A lysine flanked by exposed isoleucine, methionine and leucine side chains marks one helix of the ADF-H domain of mouse twinfilin-2, an actin-binding protein. This helix and the nearby N-terminus are the target of an antibody Fv. All structures and judgements about binding here come from computation, with no experimental measurement behind them.

Target sequence: GLAFPLQPEAQRALQQLKQKTVNYIQLKLDLERETIELVHTEPTNVAQLPSRIPRDAARYHFFLYKHTHEGDALESVVFIYSMPGYKCSIKERMLYSSCKSRLLDSVEQDFQLEIAKKIEIGDGAELTAEFLYDEVH

Starting antibody: VH: EVQLVQSGAEVKKPGESLKISCKGSGYTSPFDAFGWVRQMPGKGLEWMGIIVPYDSLTRYSPSFQGQVTISADKSITTAYLQWSSLKASDTAMYYCARISLVDPEPIDHWGQGTLVTVSS VL: DIVMTQTPLSSPVTLGQPASISCRSSQSLQTTNDLHALYWLQQRPGQPPRLLIYEASNRASGVPDRFSGSGAGTDFTLKISRVEAEDVGVYYCMQDLQIPLTFGGGTKVEIK

Structure prediction before any mutation:
Amino acid sequence: GLAFPLQPEAQRALQQLKQKTVNYIQLKLDLERETIELVHTEPTNVAQLPSRIPRDAARYHFFLYKHTHEGDALESVVFIYSMPGYKCSIKERMLYSSCKSRLLDSVEQDFQLEIAKKIEIGDGAELTAEFLYDEVH
Amino acid sequence: EVQLVQSGAEVKKPGESLKISCKGSGYTSPFDAFGWVRQMPGKGLEWMGIIVPYDSLTRYSPSFQGQVTISADKSITTAYLQWSSLKASDTAMYYCARISLVDPEPIDHWGQGTLVTVSS
Amino acid sequence: DIVMTQTPLSSPVTLGQPASISCRSSQSLQTTNDLHALYWLQQRPGQPPRLLIYEASNRASGVPDRFSGSGAGTDFTLKISRVEAEDVGVYYCMQDLQIPLTFGGGTKVEIK
Repeated sequence: GLAFPLQPEAQRALQQLKQKTVNYIQLKLDLERETIELVHTEPTNVAQLPSRIPRDAARYHFFLYKHTHEGDALESVVFIYSMPGYKCSIKERMLYSSCKSRLLDSVEQDFQLEIAKKIEIGDGAELTAEFLYDEVH
Repeated sequence: EVQLVQSGAEVKKPGESLKISCKGSGYTSPFDAFGWVRQMPGKGLEWMGIIVPYDSLTRYSPSFQGQVTISADKSITTAYLQWSSLKASDTAMYYCARISLVDPEPIDHWGQGTLVTVSS
Repeated sequence: DIVMTQTPLSSPVTLGQPASISCRSSQSLQTTNDLHALYWLQQRPGQPPRLLIYEASNRASGVPDRFSGSGAGTDFTLKISRVEAEDVGVYYCMQDLQIPLTFGGGTKVEIK
């Protein structure tokens, strides 16, 4: 995989996710700077998650998914790569696909975050509560 | 500067296999991708697919999916286009092009072309 | 598939006079920030294609300023302000918004 370095703001956000002081991170690639940039960390629940997915840009997302399985309360970090079929050139789509694996390696190795599930979507409407439950379980 | 050198012209019979190459030299980057373009005799350009040699990420035109194999050897910065069984309709000029994933110019260097002739 | 339609198919031009080539896409090529996934290539006789214009209006490195691109949405134009002998060849528009990448049918520019 290809590597872009994480900006300091993105690094801090990942530390905050590890500490569970934020529950959602949106990242983007900045082609001019050749870096991974923090977009925002707005608090997000499952019902809001579809609204976080841009229709006209590729993004990486980390979401602390709170769920219950067989009576146990669980918190799982899910990774989401969202890539709309329109408004993003093939060049941009290939770059995000190539940079994904190195980002995930860094997140697990350098920030000690365990990624429970890696999800790829084209449309935010795909991210229903039922979908997330089924993917994690 | 950047140069793309393709393998030489090929004369083949239907049913034979073939693998042609495109080697990049000069300034290259892990962010380089290589595209393959077909030009049938007297016709326009057709995009076949693209590969990032560094991680082998590949995307095909649906028209060529399953018809050809695109591969790469990142250690020598070379992309390949391969047929398992050539048809007469594969007679064409085949170009490779370098595409930087990070620079604004999407196709900035082209190979000289490889003429493939398939006839009995 | 995004269909790219070029007109004219052939453009015979007197040396030193302007040429204009049109490209129409079957759907908008607009990306984020009003950029367009539209490109112009030149193919001189017996040569590989060469990038002239990227993102609808930006000249590639080494391309003379007599070449200019314009347009938005679905309608794009390549202009050569004063045609020179070296400009003979076939010109293609191309989009990279969607797979498959598609080209226009080409416009042959020749000196009459």

Numbering runs sequentially along each chain, without an antibody scheme. Antibody residues are marked heavy-chain or light-chain, and all others belong to the target. Initially, the heavy chain covers Leu2, Phe4, Lys91, Met94 and Leu95, while light-chain CDR3 surrounds Ile90.

## Step 1: Moving a negative charge

Heavy-chain Asp55Asn alters a residue that touches Gly1 and hydrogen-bonds to Ser98, and heavy-chain Ser100Asp one whose backbone bonds to Lys91. The pair is predicted to impair binding severely. No reliable pose emerges to show why, and the starting antibody remains the current lead.

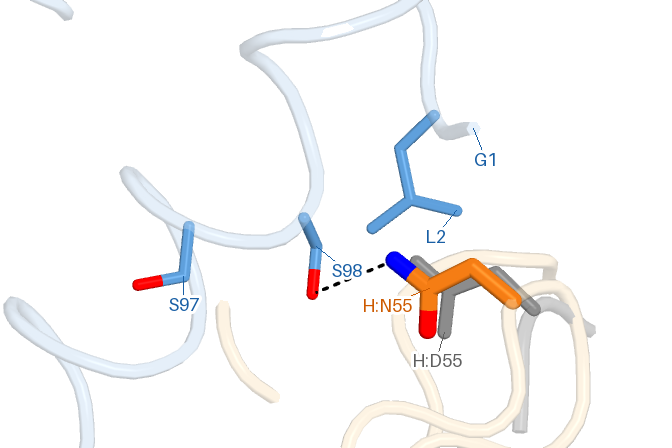
Heavy-chain Asp55Asn near Gly1 and Ser98, with the old side chain gray, the new one orange and target residues blue. Dashes in these pictures mark polar contacts in a single prediction; the discussion ignores those that don't recur across predictions.

## Step 2: Heavy-chain 54 and light-chain 96

Heavy-chain Tyr54Asp removes a ring resting on Gly1 and Leu2, while light-chain Asp96Met changes a residue that touches Ile90 and bonds to its backbone. The modelled interaction gets stronger, and both mutations are kept. The new aspartate still meets Leu2, the methionine retains the backbone bond, and heavy-chain Pro106 replaces heavy-chain Leu101 against Lys91. An acid may suit the N-terminus, or a neutral residue the surroundings of Ile90, but the effects cannot be separated.

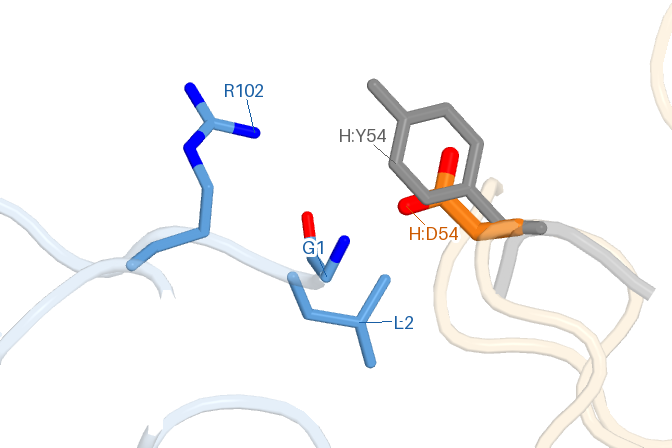
Heavy-chain Tyr54Asp beside Gly1, Leu2 and Arg102.

## Step 3: Three loops together

Heavy-chain Phe31Tyr and Val102Leu accompany light-chain Thr32Asn. The phenylalanine covers Leu2, Phe4 and Leu95, the valine meets Phe4 and Leu95, and the threonine bonds to the Asp56 backbone. Predicted binding is essentially unchanged, so none is kept. The tyrosine bonds to the Ala3 backbone, the leucine shifts to Leu31 and Glu34, and the asparagine adds bonds to Glu92 and the Lys87 backbone. Lost packing on Leu95 may offset these gains.

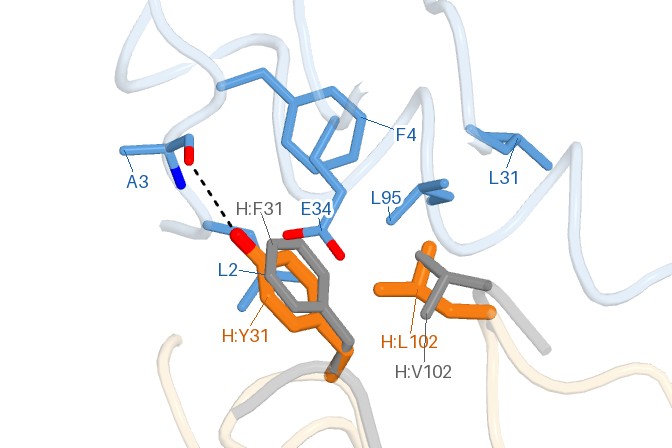
Heavy-chain Phe31Tyr and Val102Leu among Ala3, Phe4, Leu31, Glu34 and Leu95.

## Step 4: Reshaping nonpolar contacts

Heavy-chain Phe31Ile, Ile50Leu and Pro106Glu alter contacts with the Leu2, Phe4 and Leu95 patch, with Met94 and with Lys91, respectively. By the model, this variant is far less likely to bind. It cannot be placed with confidence, so losing the aromatic ring is only one possible cause.

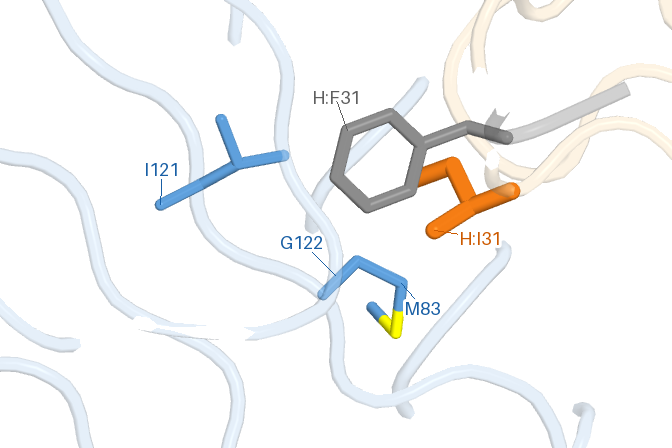
Heavy-chain Phe31Ile with Met83, Ile121 and Gly122, the old binder overlaid on the new pose.

## Step 5: Heavy-chain 102 and light-chain 32

Heavy-chain Val102Leu and light-chain Thr32Asn return as a pair, replacing the valine on Phe4 and Leu95 and the threonine bonded to Asp56. They are predicted to destabilize the complex greatly, and no dependable pose results. Since the pair is tolerated alongside heavy-chain Phe31Tyr, its effect appears to depend on context.

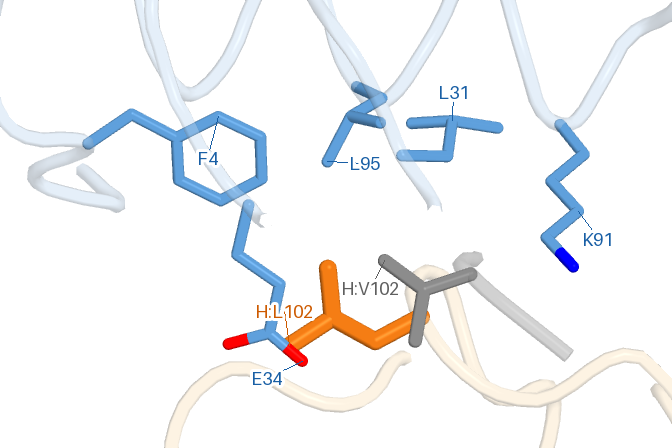
Heavy-chain Val102Leu with Phe4, Leu31, Glu34 and Leu95.

## Step 6: Redistributing acids

The mutations are heavy-chain Asp55Tyr, at Gly1 and Ser98, heavy-chain Asp103Gln, whose backbone originally bonds to Lys91, and light-chain Leu97Glu, at Lys87. The result is inferior by the score. The antibody adopts a different pose, with the tyrosine against Leu2, Glu34, Lys91 and Leu95, the glutamine bonded to the Lys87 backbone, and the glutamate's backbone bonded to Arg93. These contacts apparently fail to compensate for the original arrangement.

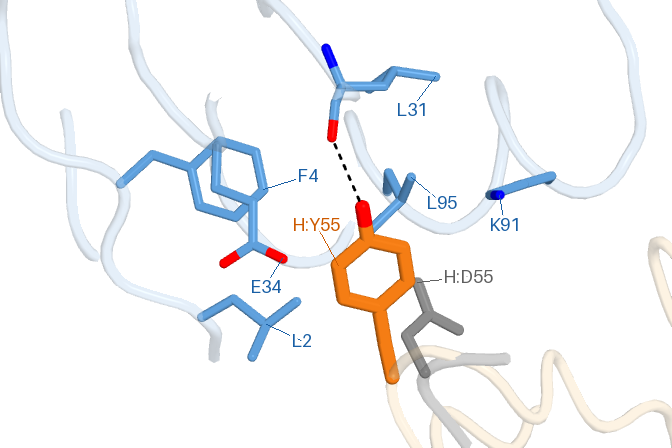
Heavy-chain Asp55Tyr near Leu2, Glu34, Lys91 and Leu95, the old binder overlaid on the new pose.

## Step 7: Three polar substitutions

Heavy-chain Phe31Tyr and Ser100Asp join light-chain Thr32Asn, at positions that respectively cover the Leu2 patch, graze Lys91 and bond to Asp56. The modelled interaction holds about level, and the current lead stays. The tyrosine bonds to Glu34, the aspartate's backbone to Lys91, and the asparagine again reaches Lys87 and Glu92. The ring leaves Leu95, perhaps cancelling any benefit.

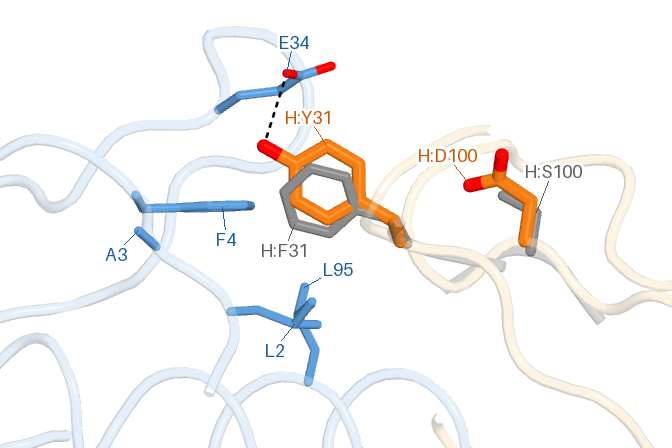
Heavy-chain Phe31Tyr and Ser100Asp with Leu2, Phe4, Glu34 and Leu95.

## Step 8: Heavy-chain 50 and light-chain 97

Heavy-chain Ile50Lys replaces a side chain lying against Met94, and light-chain Leu97Tyr one against Lys87. The modelled interaction gets much weaker, with no trustworthy pose. Burying a charge beside methionine could be costly, as could crowding by the tyrosine.

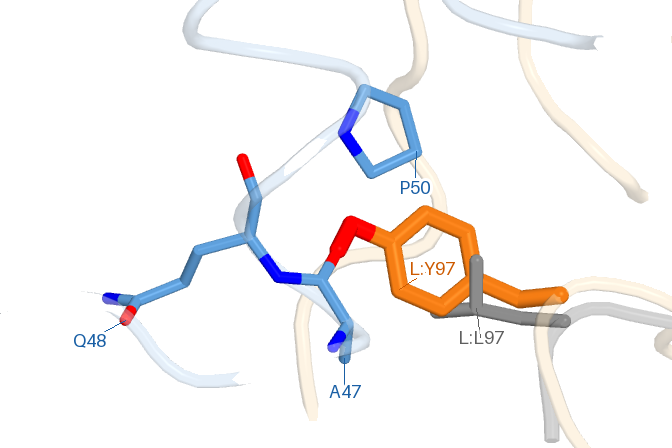
Light-chain Leu97Tyr with Ala47, Gln48 and Pro50, the old binder overlaid on the new pose.

## Step 9: A hydroxyl, an amide and an acid

Heavy-chain Phe31Tyr, on the Leu2 patch, and heavy-chain Asp55Asn, at Gly1 and Ser98, combine with light-chain Met96Asp, at the Ile90 backbone. Together they are predicted to impair binding. The bonds to Ser98 and Ile90 survive, but the asparagine leaves Gly1, heavy-chain Asp54 leaves Leu2, and heavy-chain Pro106 leaves Lys91. This scattered loosening may explain the decline.

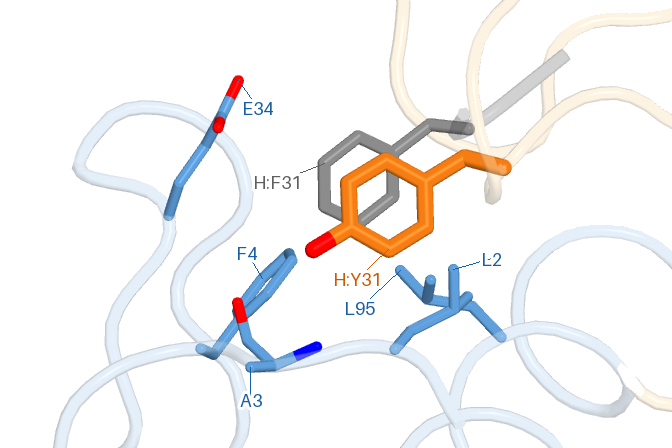
Heavy-chain Phe31Tyr beside Leu2, Ala3, Phe4 and Leu95.

## Step 10: Two valines and a threonine

Heavy-chain Val52Leu, at a Leu2 contact, joins heavy-chain Val102Leu, at Phe4 and Leu95, and light-chain Thr32Asn, at Asp56. This design is superior by the score and becomes the current lead. Heavy-chain Leu52 stays on Leu2, heavy-chain Leu102 meets Phe4 and Glu34, and the asparagine bonds to Asp56, Lys87 and Glu92. Light-chain Leu97 also gains a backbone bond with Ile90. Only heavy-chain Val52Leu distinguishes this variant from step 5, so it makes the difference in this background, possibly by fitting Leu2 more snugly.

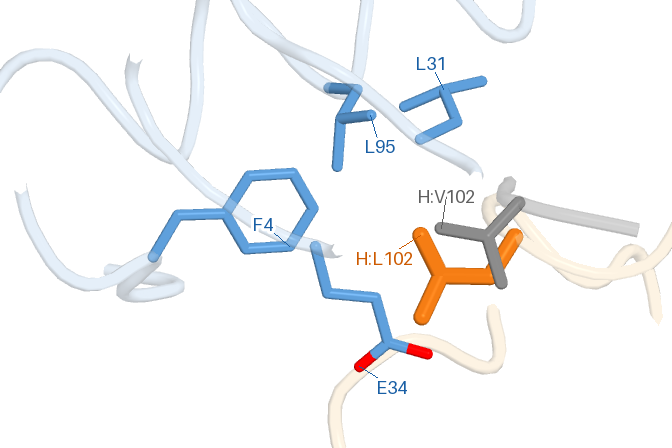
Heavy-chain Val102Leu among Phe4, Leu31, Glu34 and Leu95.

## Step 11: Heavy-chain 31 and light-chain 96

Heavy-chain Phe31Tyr modifies the ring on Leu2, Phe4 and Leu95, and light-chain Met96Asp the residue against Ile90. The model rates the variant less likely to bind. The tyrosine loses Leu95, and although the aspartate keeps its contacts, neighbouring light-chain Leu97 loses its bond with Ile90. Either loss could contribute.

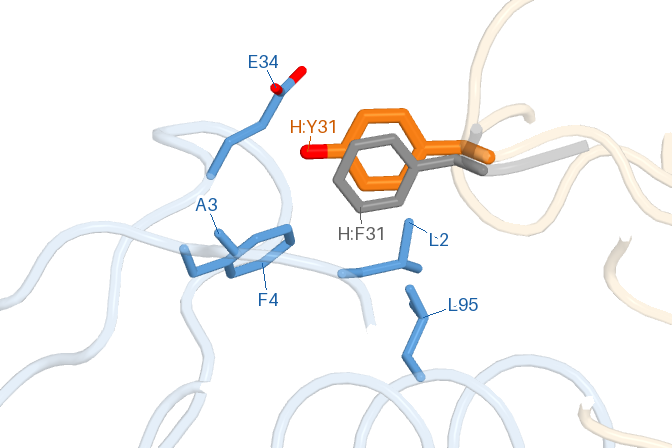
Heavy-chain Phe31Tyr with Leu2, Phe4 and Leu95.

## Step 12: Aliphatic substitutions

Heavy-chain Ile99Val changes a residue without a persistent target contact, light-chain Gln30Leu one that brushes Lys87, and light-chain Leu101Val one resting on Ile90. The set is predicted to improve binding slightly, and all three are carried forward. Packing on Ile90 becomes lighter while heavy-chain Pro30 reaches Leu2, which does not clearly explain the small gain.

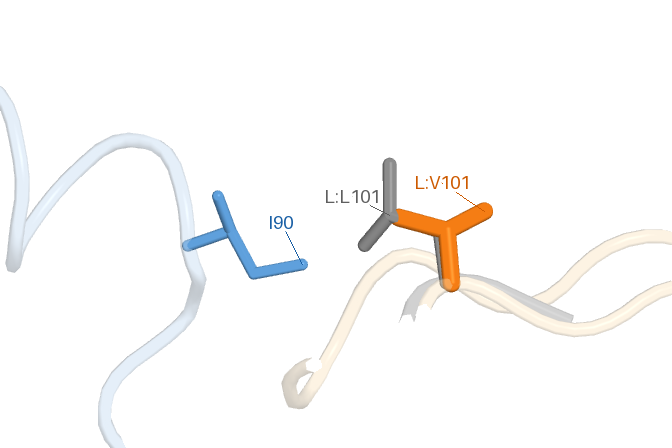
Light-chain Leu101Val next to Ile90.

## Step 13: Three reversions

Heavy-chain Leu102Val shortens the side chain now on Leu31 and Glu34. Light-chain Asn32Thr replaces the partner of Asp56, Lys87 and Glu92, and light-chain Met96Asp that of Ile90. Binding is predicted to be heavily impaired. The valine returns to Leu95, the threonine merely touches Asp56, and light-chain Leu97 again loses its Ile90 bond. The missing light-chain hydrogen bonds are a plausible cause.

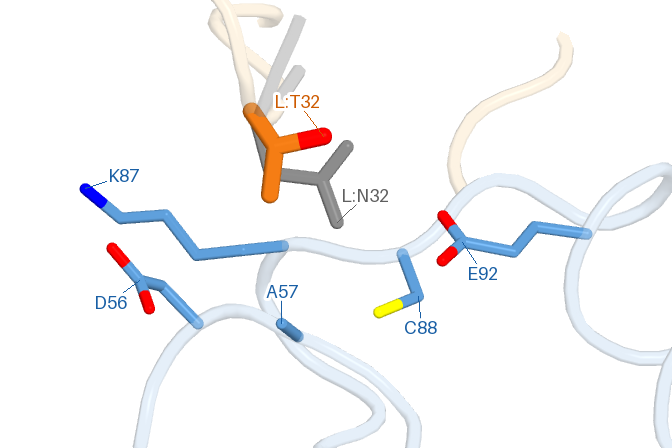
Light-chain Asn32Thr near Asp56, Lys87 and Glu92.

## Step 14: Heavy-chain CDR1 and CDR3

Heavy-chain Phe31Tyr, Ser100Asp and Ile107Phe affect, in order, the ring on the Leu2 patch, a marginal neighbour of Lys91 and a residue lacking steady contact. The variant is about equal by the score and is not adopted. The tyrosine leaves Leu95, while the other two engage no further. Gains elsewhere, including a bond from light-chain Gln98 to the Gly85 backbone, may balance the losses.

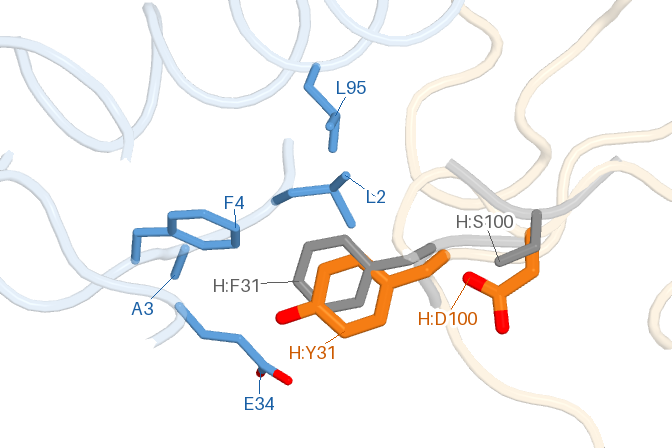
Heavy-chain Phe31Tyr and Ser100Asp with Leu2, Phe4 and Leu95.

## Step 15: Two changes of charge

Heavy-chain Glu105Arg reverses a charge with no regular target partner, and light-chain Met96Asp adds one beside Ile90. The modelled interaction gets far weaker. The arginine finds no steady partner either, and light-chain Asn32 loses its bonds to Lys87 and Glu92. The effect seems indirect, and extra positive charge may be unwelcome near this lysine-bearing surface.

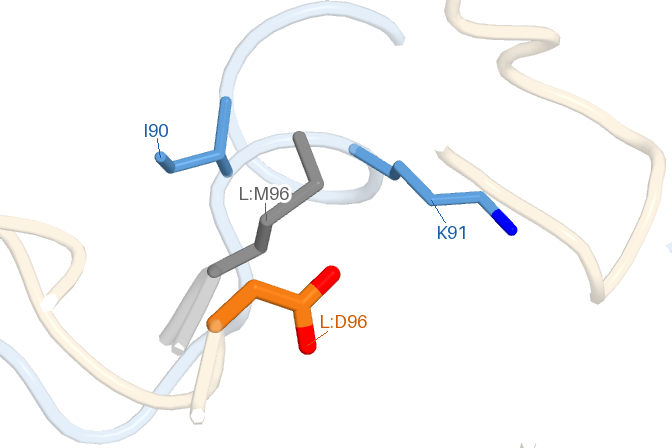
Light-chain Met96Asp beside Ile90 and Lys91.

## Step 16: Side chains facing the helix

Heavy-chain Leu101Tyr replaces the residue spanning Lys91, Met94 and Leu95, alongside heavy-chain Pro106Asp, at Lys91, and light-chain Ile99Trp, at Ile90. The combination is predicted to destabilize the complex markedly. No convincing pose remains, perhaps because the rings are too bulky for spaces fitted to aliphatic side chains.

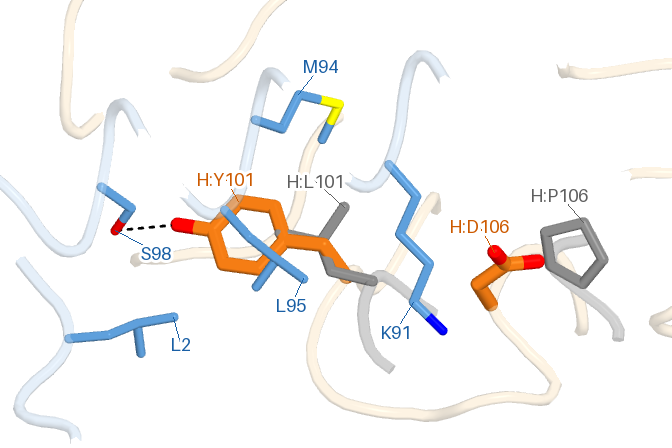
Heavy-chain Leu101Tyr and Pro106Asp with Lys91, Met94 and Leu95.

## Step 17: Heavy-chain 101 and light-chain 96

Heavy-chain Leu101Phe changes the same helix contact, and light-chain Met96Ile the backbone partner of Ile90. The variant is far inferior by the score, and its placement is uncertain. Crowding by a ring would fit the previous step too, though the branched isoleucine may share the blame.

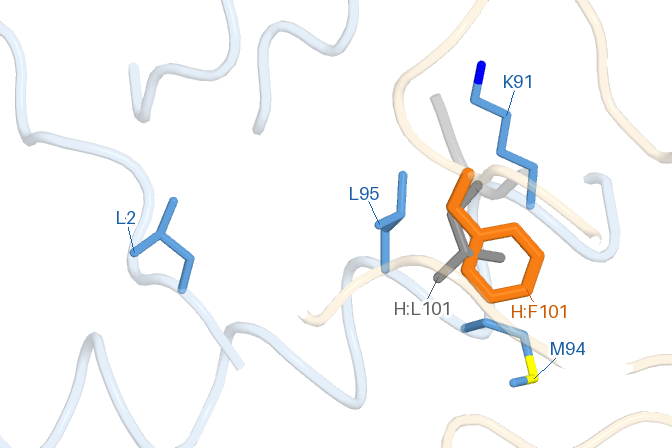
Heavy-chain Leu101Phe with Leu2, Lys91, Met94 and Leu95.

## The resulting interface

The best design is that of step 12. It carries heavy-chain Val52Leu, Tyr54Asp, Ile99Val and Val102Leu, with light-chain Gln30Leu, Thr32Asn, Asp96Met and Leu101Val. By the model it is far more likely to bind than the start, although its interface is predicted with only moderate confidence.

Final antibody: VH: EVQLVQSGAEVKKPGESLKISCKGSGYTSPFDAFGWVRQMPGKGLEWMGIILPDDSLTRYSPSFQGQVTISADKSITTAYLQWSSLKASDTAMYYCARVSLLDPEPIDHWGQGTLVTVSS VL: DIVMTQTPLSSPVTLGQPASISCRSSQSLLTNNDLHALYWLQQRPGQPPRLLIYEASNRASGVPDRFSGSGAGTDFTLKISRVEAEDVGVYYCMQMLQIPVTFGGGTKVEIK

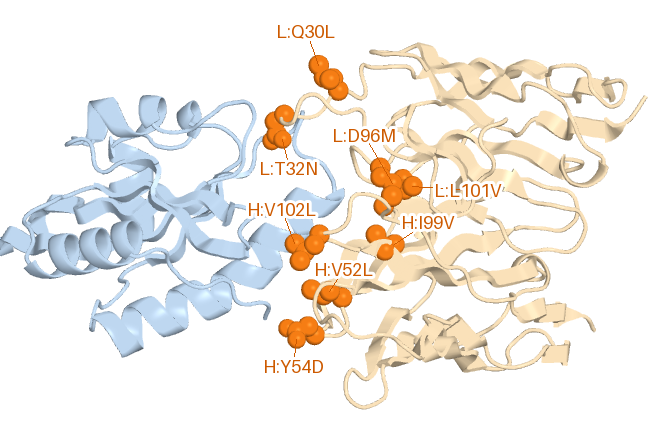
The final complex, with the target pale blue, the antibody pale orange and side chains that differ from the start as orange spheres.

The predictions favor a nonpolar centre: heavy-chain Phe31 across Leu2, Phe4 and Leu95, heavy-chain Leu52 on Leu2, heavy-chain Ile50, Leu57 and Leu101 around Met94, and light-chain Ile99 on Ile90. Around it they favor polar partners, with heavy-chain Asp54 and Asp55 bonding to the N-terminal backbone and Ser98, and light-chain Asn32 linking Asp56, Lys87 and Glu92. That asparagine and heavy-chain Leu102 come out ahead only in the company of heavy-chain Leu52. Backbone bonds from heavy-chain Asp103 to Lys91, and from light-chain Met96 and Leu97 to Ile90, complete the interface.

Tyrosine at heavy-chain 31 never yields a new lead. The predictions disfavor rings at heavy-chain 101, lysine at heavy-chain 50, arginine at heavy-chain 105, replacing heavy-chain Asp55 and restoring aspartate at light-chain 96, although each of these is seen only in combination with other mutations.